Designing an antibody Fv against a TACK group nucleotidyltransferase domain-containing protein

The surface this antibody covers is a patch of helices, strands and loops, where hydrophobic side chains lie among lysines and exposed backbone. It belongs to a nucleotidyltransferase domain-containing protein from the TACK group. All the structures and binding effects described here are computed, and none has been measured.

Target sequence: MRRRSSNSVKIFYPRYDRDYIIETLKRKFKELGKKYNIKLAILFGSYATGKFTASSDIDILVVHDSKKRNLYRRLRIELNLMGIELHIYKINEYRRLKGRINKMIKGGVLLYSSDRL

Starting antibody: VH: EVQLQESGPSLVKPSQTLSLTCSVTGDVITGNLDSWIRKFPGNKLEYMGYILVLGLEDYHPSLKSRISITRDTSKNQHYLQLSSVTTEDTATYYCANLDAGYWGEGTLVTVSA VL: DIVLTQSPATLSVTPGDSVSLSCRASQSIGKDLHWYQQKSHESPRLLIKYASKLESGIPSRFSGSGSGTDFTLSINSVETEDFGMYFCQQRTGLESTFGGGTKLEIK

A model of the two together, with the target as the first chain:
Amino acid sequence: MRRRSSNSVKIFYPRYDRDYIIETLKRKFKELGKKYNIKLAILFGSYATGKFTASSDIDILVVHDSKKRNLYRRLRIELNLMGIELHIYKINEYRRLKGRINKMIKGGVLLYSSDRL
Amino acid sequence: EVQLQESGPSLVKPSQTLSLTCSVTGDVITGNLDSWIRKFPGNKLEYMGYILVLGLEDYHPSLKSRISITRDTSKNQHYLQLSSVTTEDTATYYCANLDAGYWGEGTLVTVSA
Amino acid sequence: DIVLTQSPATLSVTPGDSVSLSCRASQSIGKDLHWYQQKSHESPRLLIKYASKLESGIPSRFSGSGSGTDFTLSINSVETEDFGMYFCQQRTGLESTFGGGTKLEIK
Repeated sequence: MRRRSSNSVKIFYPRYDRDYIIETLKRKFKELGKKYNIKLAILFGSYATGKFTASSDIDILVVHDSKKRNLYRRLRIELNLMGIELHIYKINEYRRLKGRINKMIKGGVLLYSSDRL
Repeated sequence: EVQLQESGPSLVKPSQTLSLTCSVTGDVITGNLDSWIRKFPGNKLEYMGYILVLGLEDYHPSLKSRISITRDTSKNQHYLQLSSVTTEDTATYYCANLDAGYWGEGTLVTVSA
Repeated sequence: DIVLTQSPATLSVTPGDSVSLSCRASQSIGKDLHWYQQKSHESPRLLIKYASKLESGIPSRFSGSGSGTDFTLSINSVETEDFGMYFCQQRTGLESTFGGGTKLEIK
């Protein structure tokens, strides 16, 4: 009768496969890294470790030196994925908070690293 | 094409600091995750640590108290320092960029009195 | 830490045999499992990335399969040049880990 895939649970949107999310994010950040002067992008949290549930956010660290305003909104539009939680820092903010950020992203997956600062 | 080459001493005495250099030549490497890996006698591989462009580094927990990885982007080099070595640190040391799949040729370092 | 367990530790075969090498992860790693060959006195050589993607220049007799925790490297009709060590590697995080290796040797 109502036979559905695993995404028919009570959440409003289907959850992504981990490999799909990682490949998609790596591809998108390859382009976005240059467009927004992104220096580092790391997937962390439950999607990085593989211990996510239907309600888990997709947590992404972004460290940048972009001159564009409203980068949070711009990246959400460009990424166009449900459940994204962006943690965006300028380079100087990252340096001041490096110890806390490094602990937060432990076990993370590298999505993008620029060749230059 | 990219080439990585390790250089440094082949023999180090216990309690000294092992210092190795990785030199990168050829095309520019994108997605730079500069890493050091070692292979022990008996063919066991250990990922030692990495450094990224922003200076983010992390190390294998067993090595954290005595390892340092640094880089000089103007020279296309990165460096490994491992202090207070013992005979258990005898291994072949490789530098690598694991995202791009490039490895150096490896250098055998023997720690012996 | 994610532990990779390779089996068997040693596999003795005659050229022409077809073989399978196993790598099992202590937790799901999706398809972030990569296979290397290392011959004596050489650097590791990447054969397969992302569980099943054959690297350029690697003979088609090599193939990979699996996802999650169980992965297999297959060699169809082993050639004399294939003898050596085989390592699996996971790269799900910033750190990487390697399996203990499988030695493919001539019977």

Binder residues carry H: for the heavy chain or L: for the light chain, and target residues have no prefix. Numbering runs sequentially along each chain and follows no antibody scheme.

At the start, CDR-H2 makes most of the contacts. H:L54 nestles among L40, V63, I91, Y94 and L117, while H:L52 meets L110 and H:D58 forms a salt bridge with K106. In CDR-L3, L:L94 rests against I42 and L110 and hydrogen-bonds to G108, backbone to backbone. Each step mutates the incumbent, the best design so far, and is compared with it.

What does L:G93I do in CDR-L3? Predicted binding is about the same. The glycine only grazes G108 and V109, whereas isoleucine lies against I42, I105, G108 and L110 and makes backbone hydrogen bonds with G107 and G108. Its neighbour L:L94 gains K106 but loses L110, and H:L56 leaves N102, so the gains and losses may cancel. The starting design remains the incumbent.

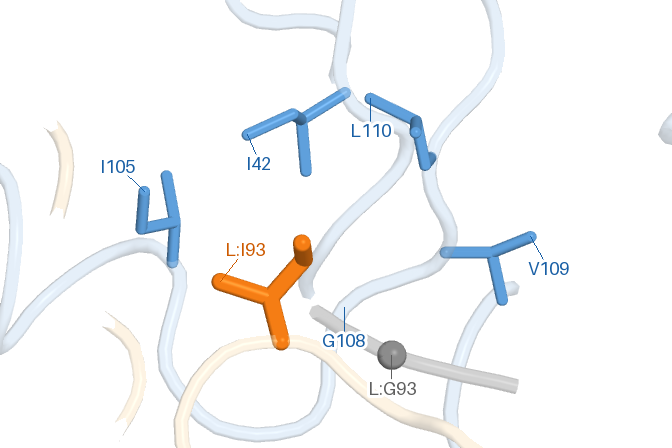
L:G93I near I42, I105, G108, V109 and L110, with the old binder laid onto the new pose, the old side chain gray, the new one orange and target residues blue. Only one of the repeated predictions is pictured each time, with dashes for its possible hydrogen bonds; the text follows the consensus of the predictions, so the two can differ.

How does H:I29T fare in CDR-H1? It leaves predicted binding essentially unchanged. Isoleucine brushes D115, and threonine brushes D115 and R116. Neither engages the target firmly, which probably explains the indifference, and the mutation is set aside.

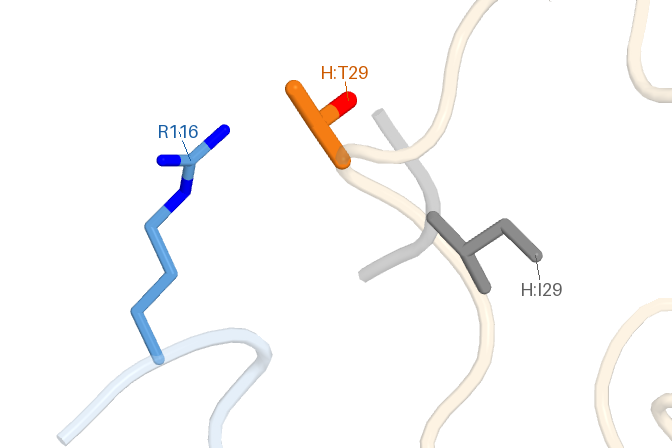
H:I29T beside R116, with the old binder laid onto the new pose.

What happens with L:T92L in CDR-L3? The mutation is predicted to improve binding. Threonine hardly reaches V109, but leucine settles against both V109 and the helix residue I22. A longer, nonpolar side chain seems well suited to covering this hydrophobic pair. The design becomes the incumbent.

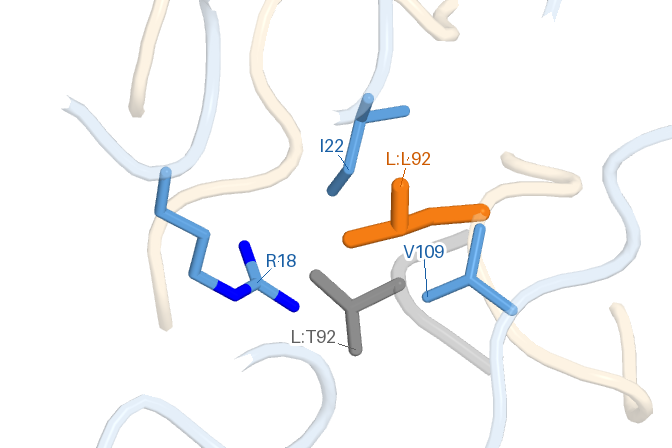
L:T92L with R18, I22 and V109.

What comes of combining H:N32S/H:L56M/L:L94Y? Together they give a predicted loss. Serine at H:32 sits against S113, which the asparagine only skims, and methionine at H:56 touches I105 as leucine does. Tyrosine at L:94 adds contact with I42 and L110 but lacks the leucine's backbone hydrogen bond to G108. That missing bond could matter, although the three effects cannot be separated. None of the mutations is kept.

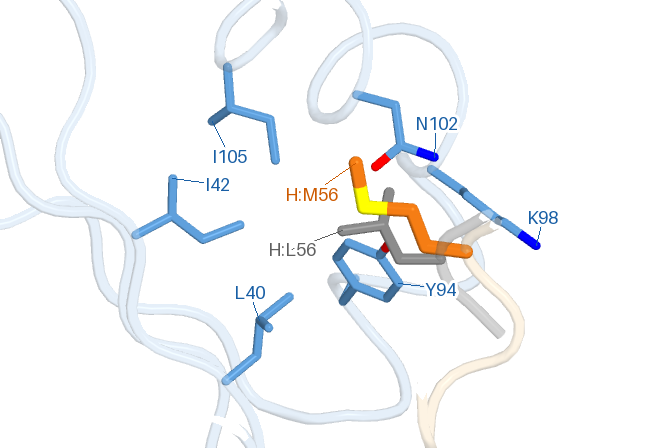
H:L56M among L40, I42, Y94, K98, N102 and I105.

How does the design respond to L:G93Q? It is predicted to bind more tightly. Where glycine just grazes G108, glutamine leans on G107 and hydrogen-bonds to the backbones of A48 and G107. Elsewhere, L:S28 bonds to R18, L:E95 bonds to the G107 backbone and H:E57 pairs with K98, while H:V53 loses R116. Since isoleucine brought no predicted gain here, the benefit plausibly comes from an amide that can satisfy exposed backbone groups. L:Q93 is carried forward.

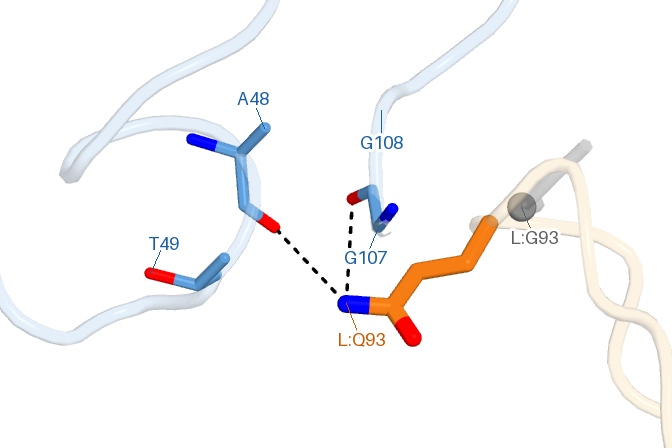
L:G93Q with A48, T49, G107 and G108.

What is the effect of L:D32Y in CDR-L1? Predicted binding is stronger. The aspartate's salt bridge with K26 gives way to a tyrosine that lies against I22 and K26 and hydrogen-bonds to E23. Next door, L:K31 gains a salt bridge with E23. An exposed ion pair competes with water, so a ring that covers nonpolar surface while offering a hydroxyl may be worth more. This design takes over as the incumbent.

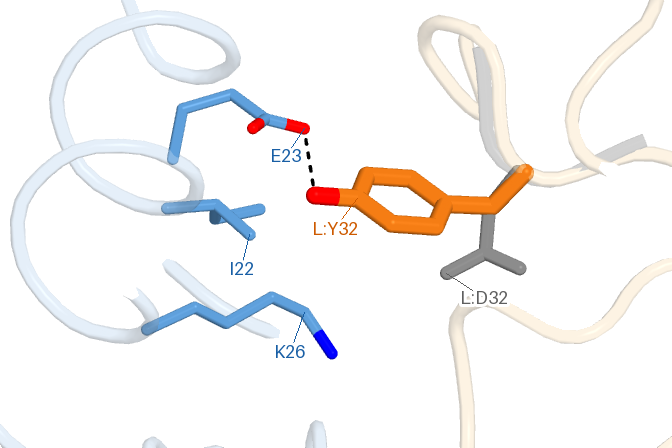
L:D32Y with I22, E23 and K26.

Does H:T30Y in CDR-H1 make a difference? It has no clear effect on predicted binding. Threonine hydrogen-bonds to the D115 backbone and touches R116, while tyrosine finds no lasting partner. These contacts near the target's C-terminus apparently contribute little. The incumbent keeps its threonine.

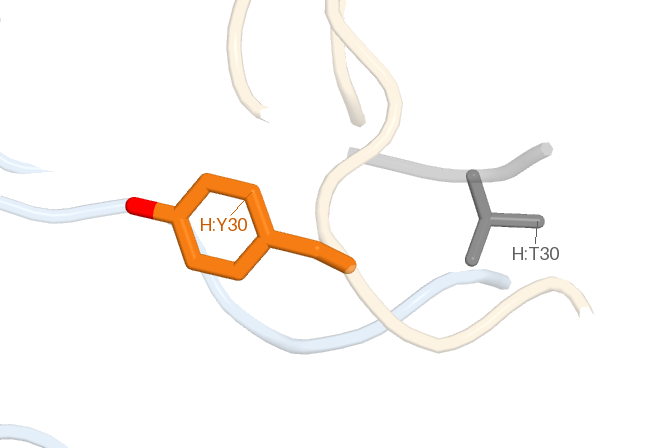
H:T30Y, with the old binder laid onto the new pose and no target residue close enough to be drawn.

What about H:N32G in the same loop? Predicted binding stays level. Asparagine and glycine both make only glancing contact with S113, suggesting that the side chain does little. L:Y32 loses its contact with K26 and L:Q93 its bond to A48, with no evident cost. The incumbent stands.

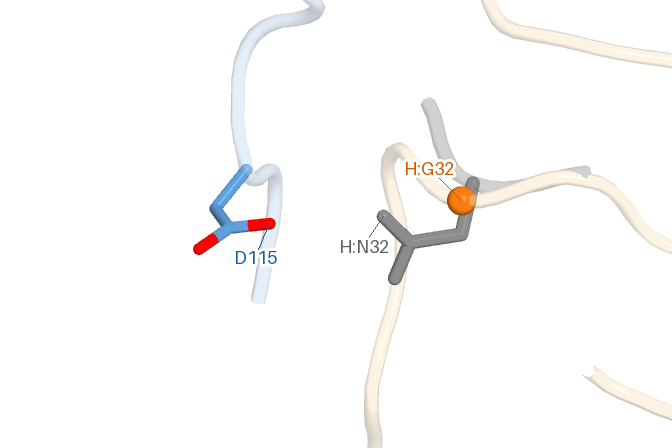
H:N32G near D115.

Where does H:V28S lead? The result is expected to bind about as well as the incumbent. Neither valine nor serine has a stable contact with the target. H:N32 gains a hydrogen bond to the S114 backbone, while H:V53 loses L117 and H:L54 loses both I91 and L117. The shifts seem to have little net effect, and the design is not adopted.

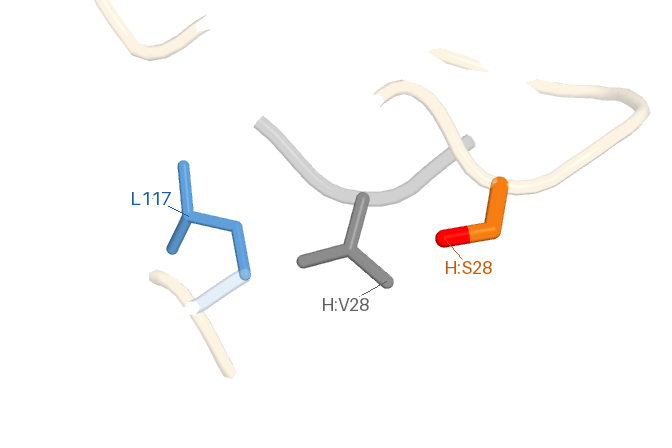
H:V28S and L117, with the old binder laid onto the new pose.

How do H:N32P/H:L54M/L:L92I perform together? The combination is predicted to impair binding. Proline at H:32 stays at the fringe, as asparagine does. Methionine at H:54 retains K39, I91 and Y94 but loses V63 and L117. Isoleucine at L:92 keeps I22 and trades V109 for R18. L:Y32 also slips off K26, and L:Q93 loses its bond to A48. A poorer fit at either leucine site could be responsible, but no single mutation can be blamed. All three are dropped.

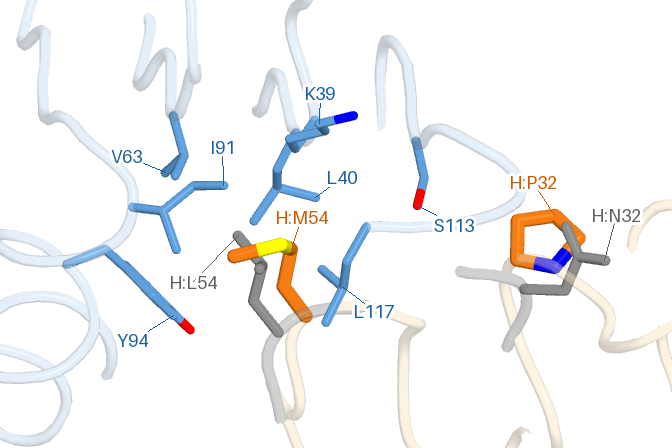
H:L54M and H:N32P with K39, L40, V63, I91, Y94, S113 and L117.

What follows from L:L92R? Predicted binding is far weaker. Arginine keeps the leucine's contacts with I22 and V109 and even forms a salt bridge with D19, but it presses its positive charge close to R18. H:L52 also loses L110, and L:Q93 loses its bond to A48. Repulsion, together with the cost of placing a charge on a hydrophobic patch, likely outweighs the new ion pair. Leucine stays.

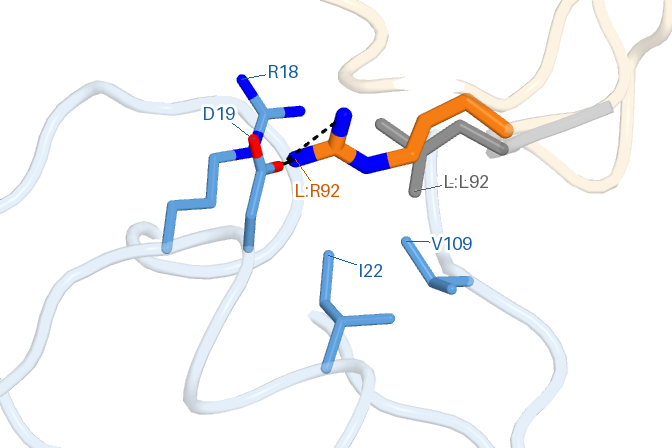
L:L92R with R18, D19, I22 and V109.

What does the set H:V28S/H:V53Y/L:E95M bring? This design is expected to be a stronger binder. H:28 remains out of contact. At H:53, valine's contacts with L40 and L117 are replaced by a tyrosine that rests on K39 and hydrogen-bonds to S114. Methionine at L:95 gives up the glutamate's bond to the G107 backbone and gains no steady partner. Around them, the H:L54 backbone bonds to Y94, and L:Q27 bonds to R18 and the T49 backbone. H:L54 loses L117, and both H:G55 and H:E57 let go of K98.

H:V28S was neutral alone, so the other two are likelier sources of the predicted gain, though neither is tested separately. All three enter the incumbent.

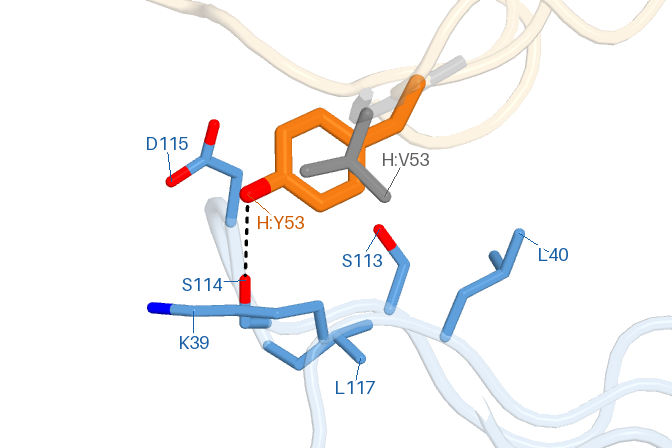
H:V53Y with K39, L40, S113, S114, D115 and L117.

Does H:I29P alter the picture? Predicted binding hardly moves. Isoleucine has only a faint contact with R116, and proline has no consistent one. There seems to be little to lose here, and the incumbent is retained.

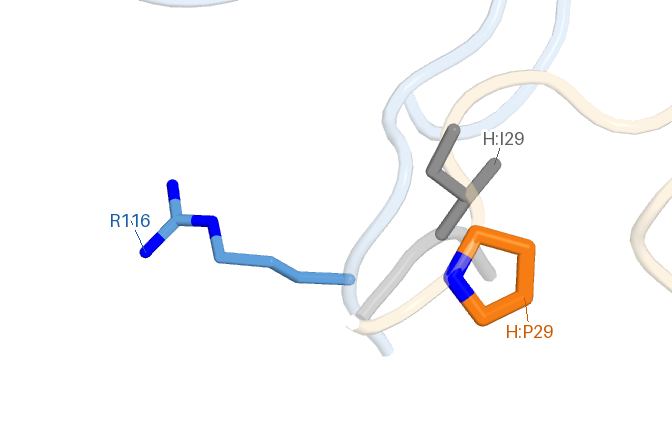
H:I29P near R116.

How does H:N32I compare? It yields neither a predicted gain nor a predicted loss. Isoleucine lies against R116, whereas asparagine merely brushes D115 and R116. Added contact with this probably flexible end of the target appears to be worth little, so asparagine stays.

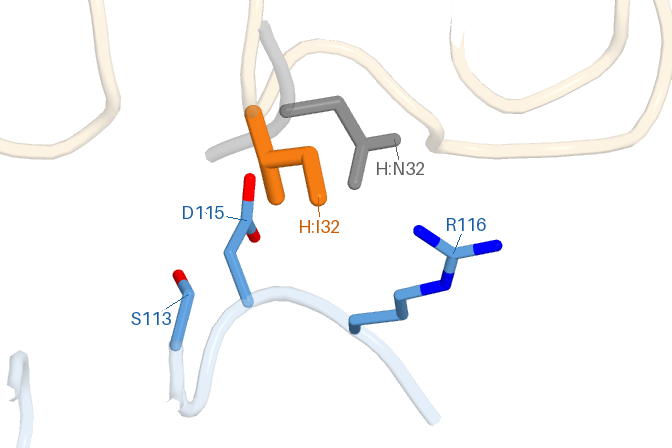
H:N32I with S113, D115 and R116.

And what does H:I29R do? Predicted binding is again much the same. The slight contact with R116 disappears, and arginine finds no regular partner. With threonine, proline and arginine all tolerated, this position probably lies outside the working interface. The mutation is not kept.

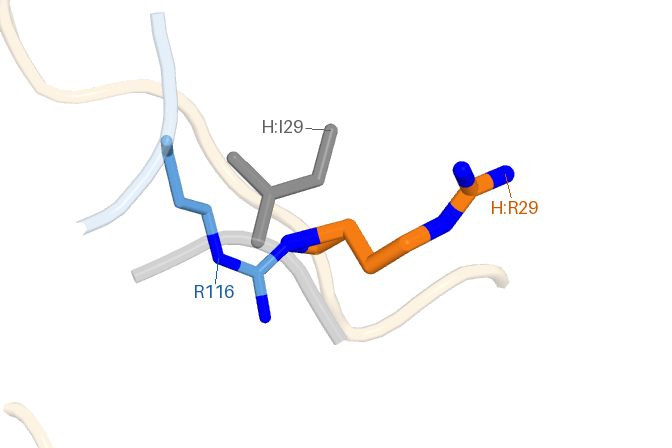
H:I29R near R116.

What results from H:L54N in CDR-H2? The predicted loss is large. Leucine fills the space among L40, V63, I91 and Y94, and its backbone bonds to Y94. Asparagine, similar in size but polar, only skims L40 and Y94. H:Y53 also loses K39 and H:D58 loses its salt bridge with K106, although H:G55 regains its bond to K98. The leucine appears to anchor the whole loop in a hydrophobic pocket that an amide fills poorly. The incumbent is unchanged.

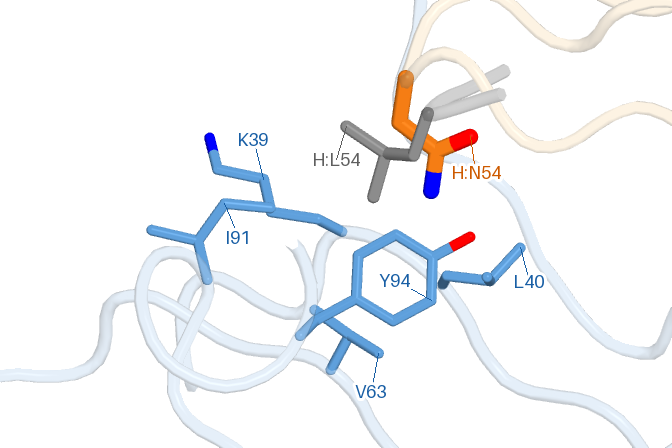
H:L54N with K39, L40, V63, I91 and Y94.

The best design overall carries H:V28S/H:V53Y/L:D32Y/L:T92L/L:G93Q/L:E95M. It is predicted to bind far more tightly than the start, and its interface is modelled with confidence.

Final antibody: VH: EVQLQESGPSLVKPSQTLSLTCSVTGDSITGNLDSWIRKFPGNKLEYMGYILYLGLEDYHPSLKSRISITRDTSKNQHYLQLSSVTTEDTATYYCANLDAGYWGEGTLVTVSA VL: DIVLTQSPATLSVTPGDSVSLSCRASQSIGKYLHWYQQKSHESPRLLIKYASKLESGIPSRFSGSGSGTDFTLSINSVETEDFGMYFCQQRLQLMSTFGGGTKLEIK

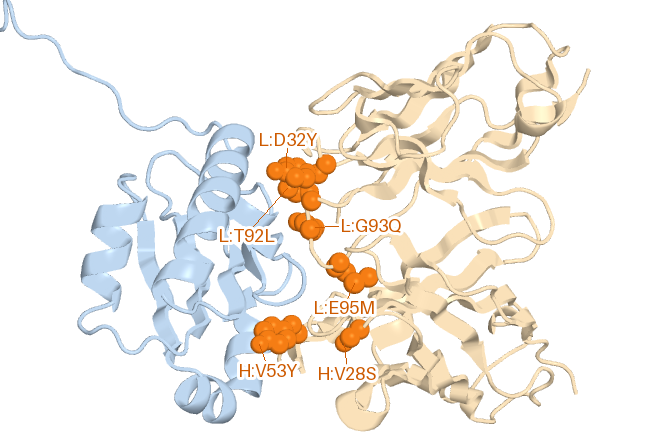
The whole final complex, with the target pale blue, the binder pale orange and the side chains that differ from the start as orange spheres.

For this target, the predictions favor two hydrophobic anchors: leucine at H:54, among L40, V63, I91 and Y94, and leucine at L:92, across I22 and V109. They also favor glutamine at L:93 to bond with the backbones of A48 and G107, and tyrosine at L:32 to cover I22 and K26 while bonding to E23. Tyrosine at H:53 and leucines at H:56 and L:94 belong to the best design too, but their support comes only from combined mutations.

The predictions argue against a small polar residue at H:54 and against a positive charge at L:92 beside R18, even one that gains a salt bridge. Hydrophobic bulk at L:93 offers no predicted advantage, and the single mutations tried at H:28, H:29, H:30 and H:32 make little difference. The favored binder puts nonpolar side chains on the hydrophobic patches and hydrogen-bonding groups where the target exposes its backbone.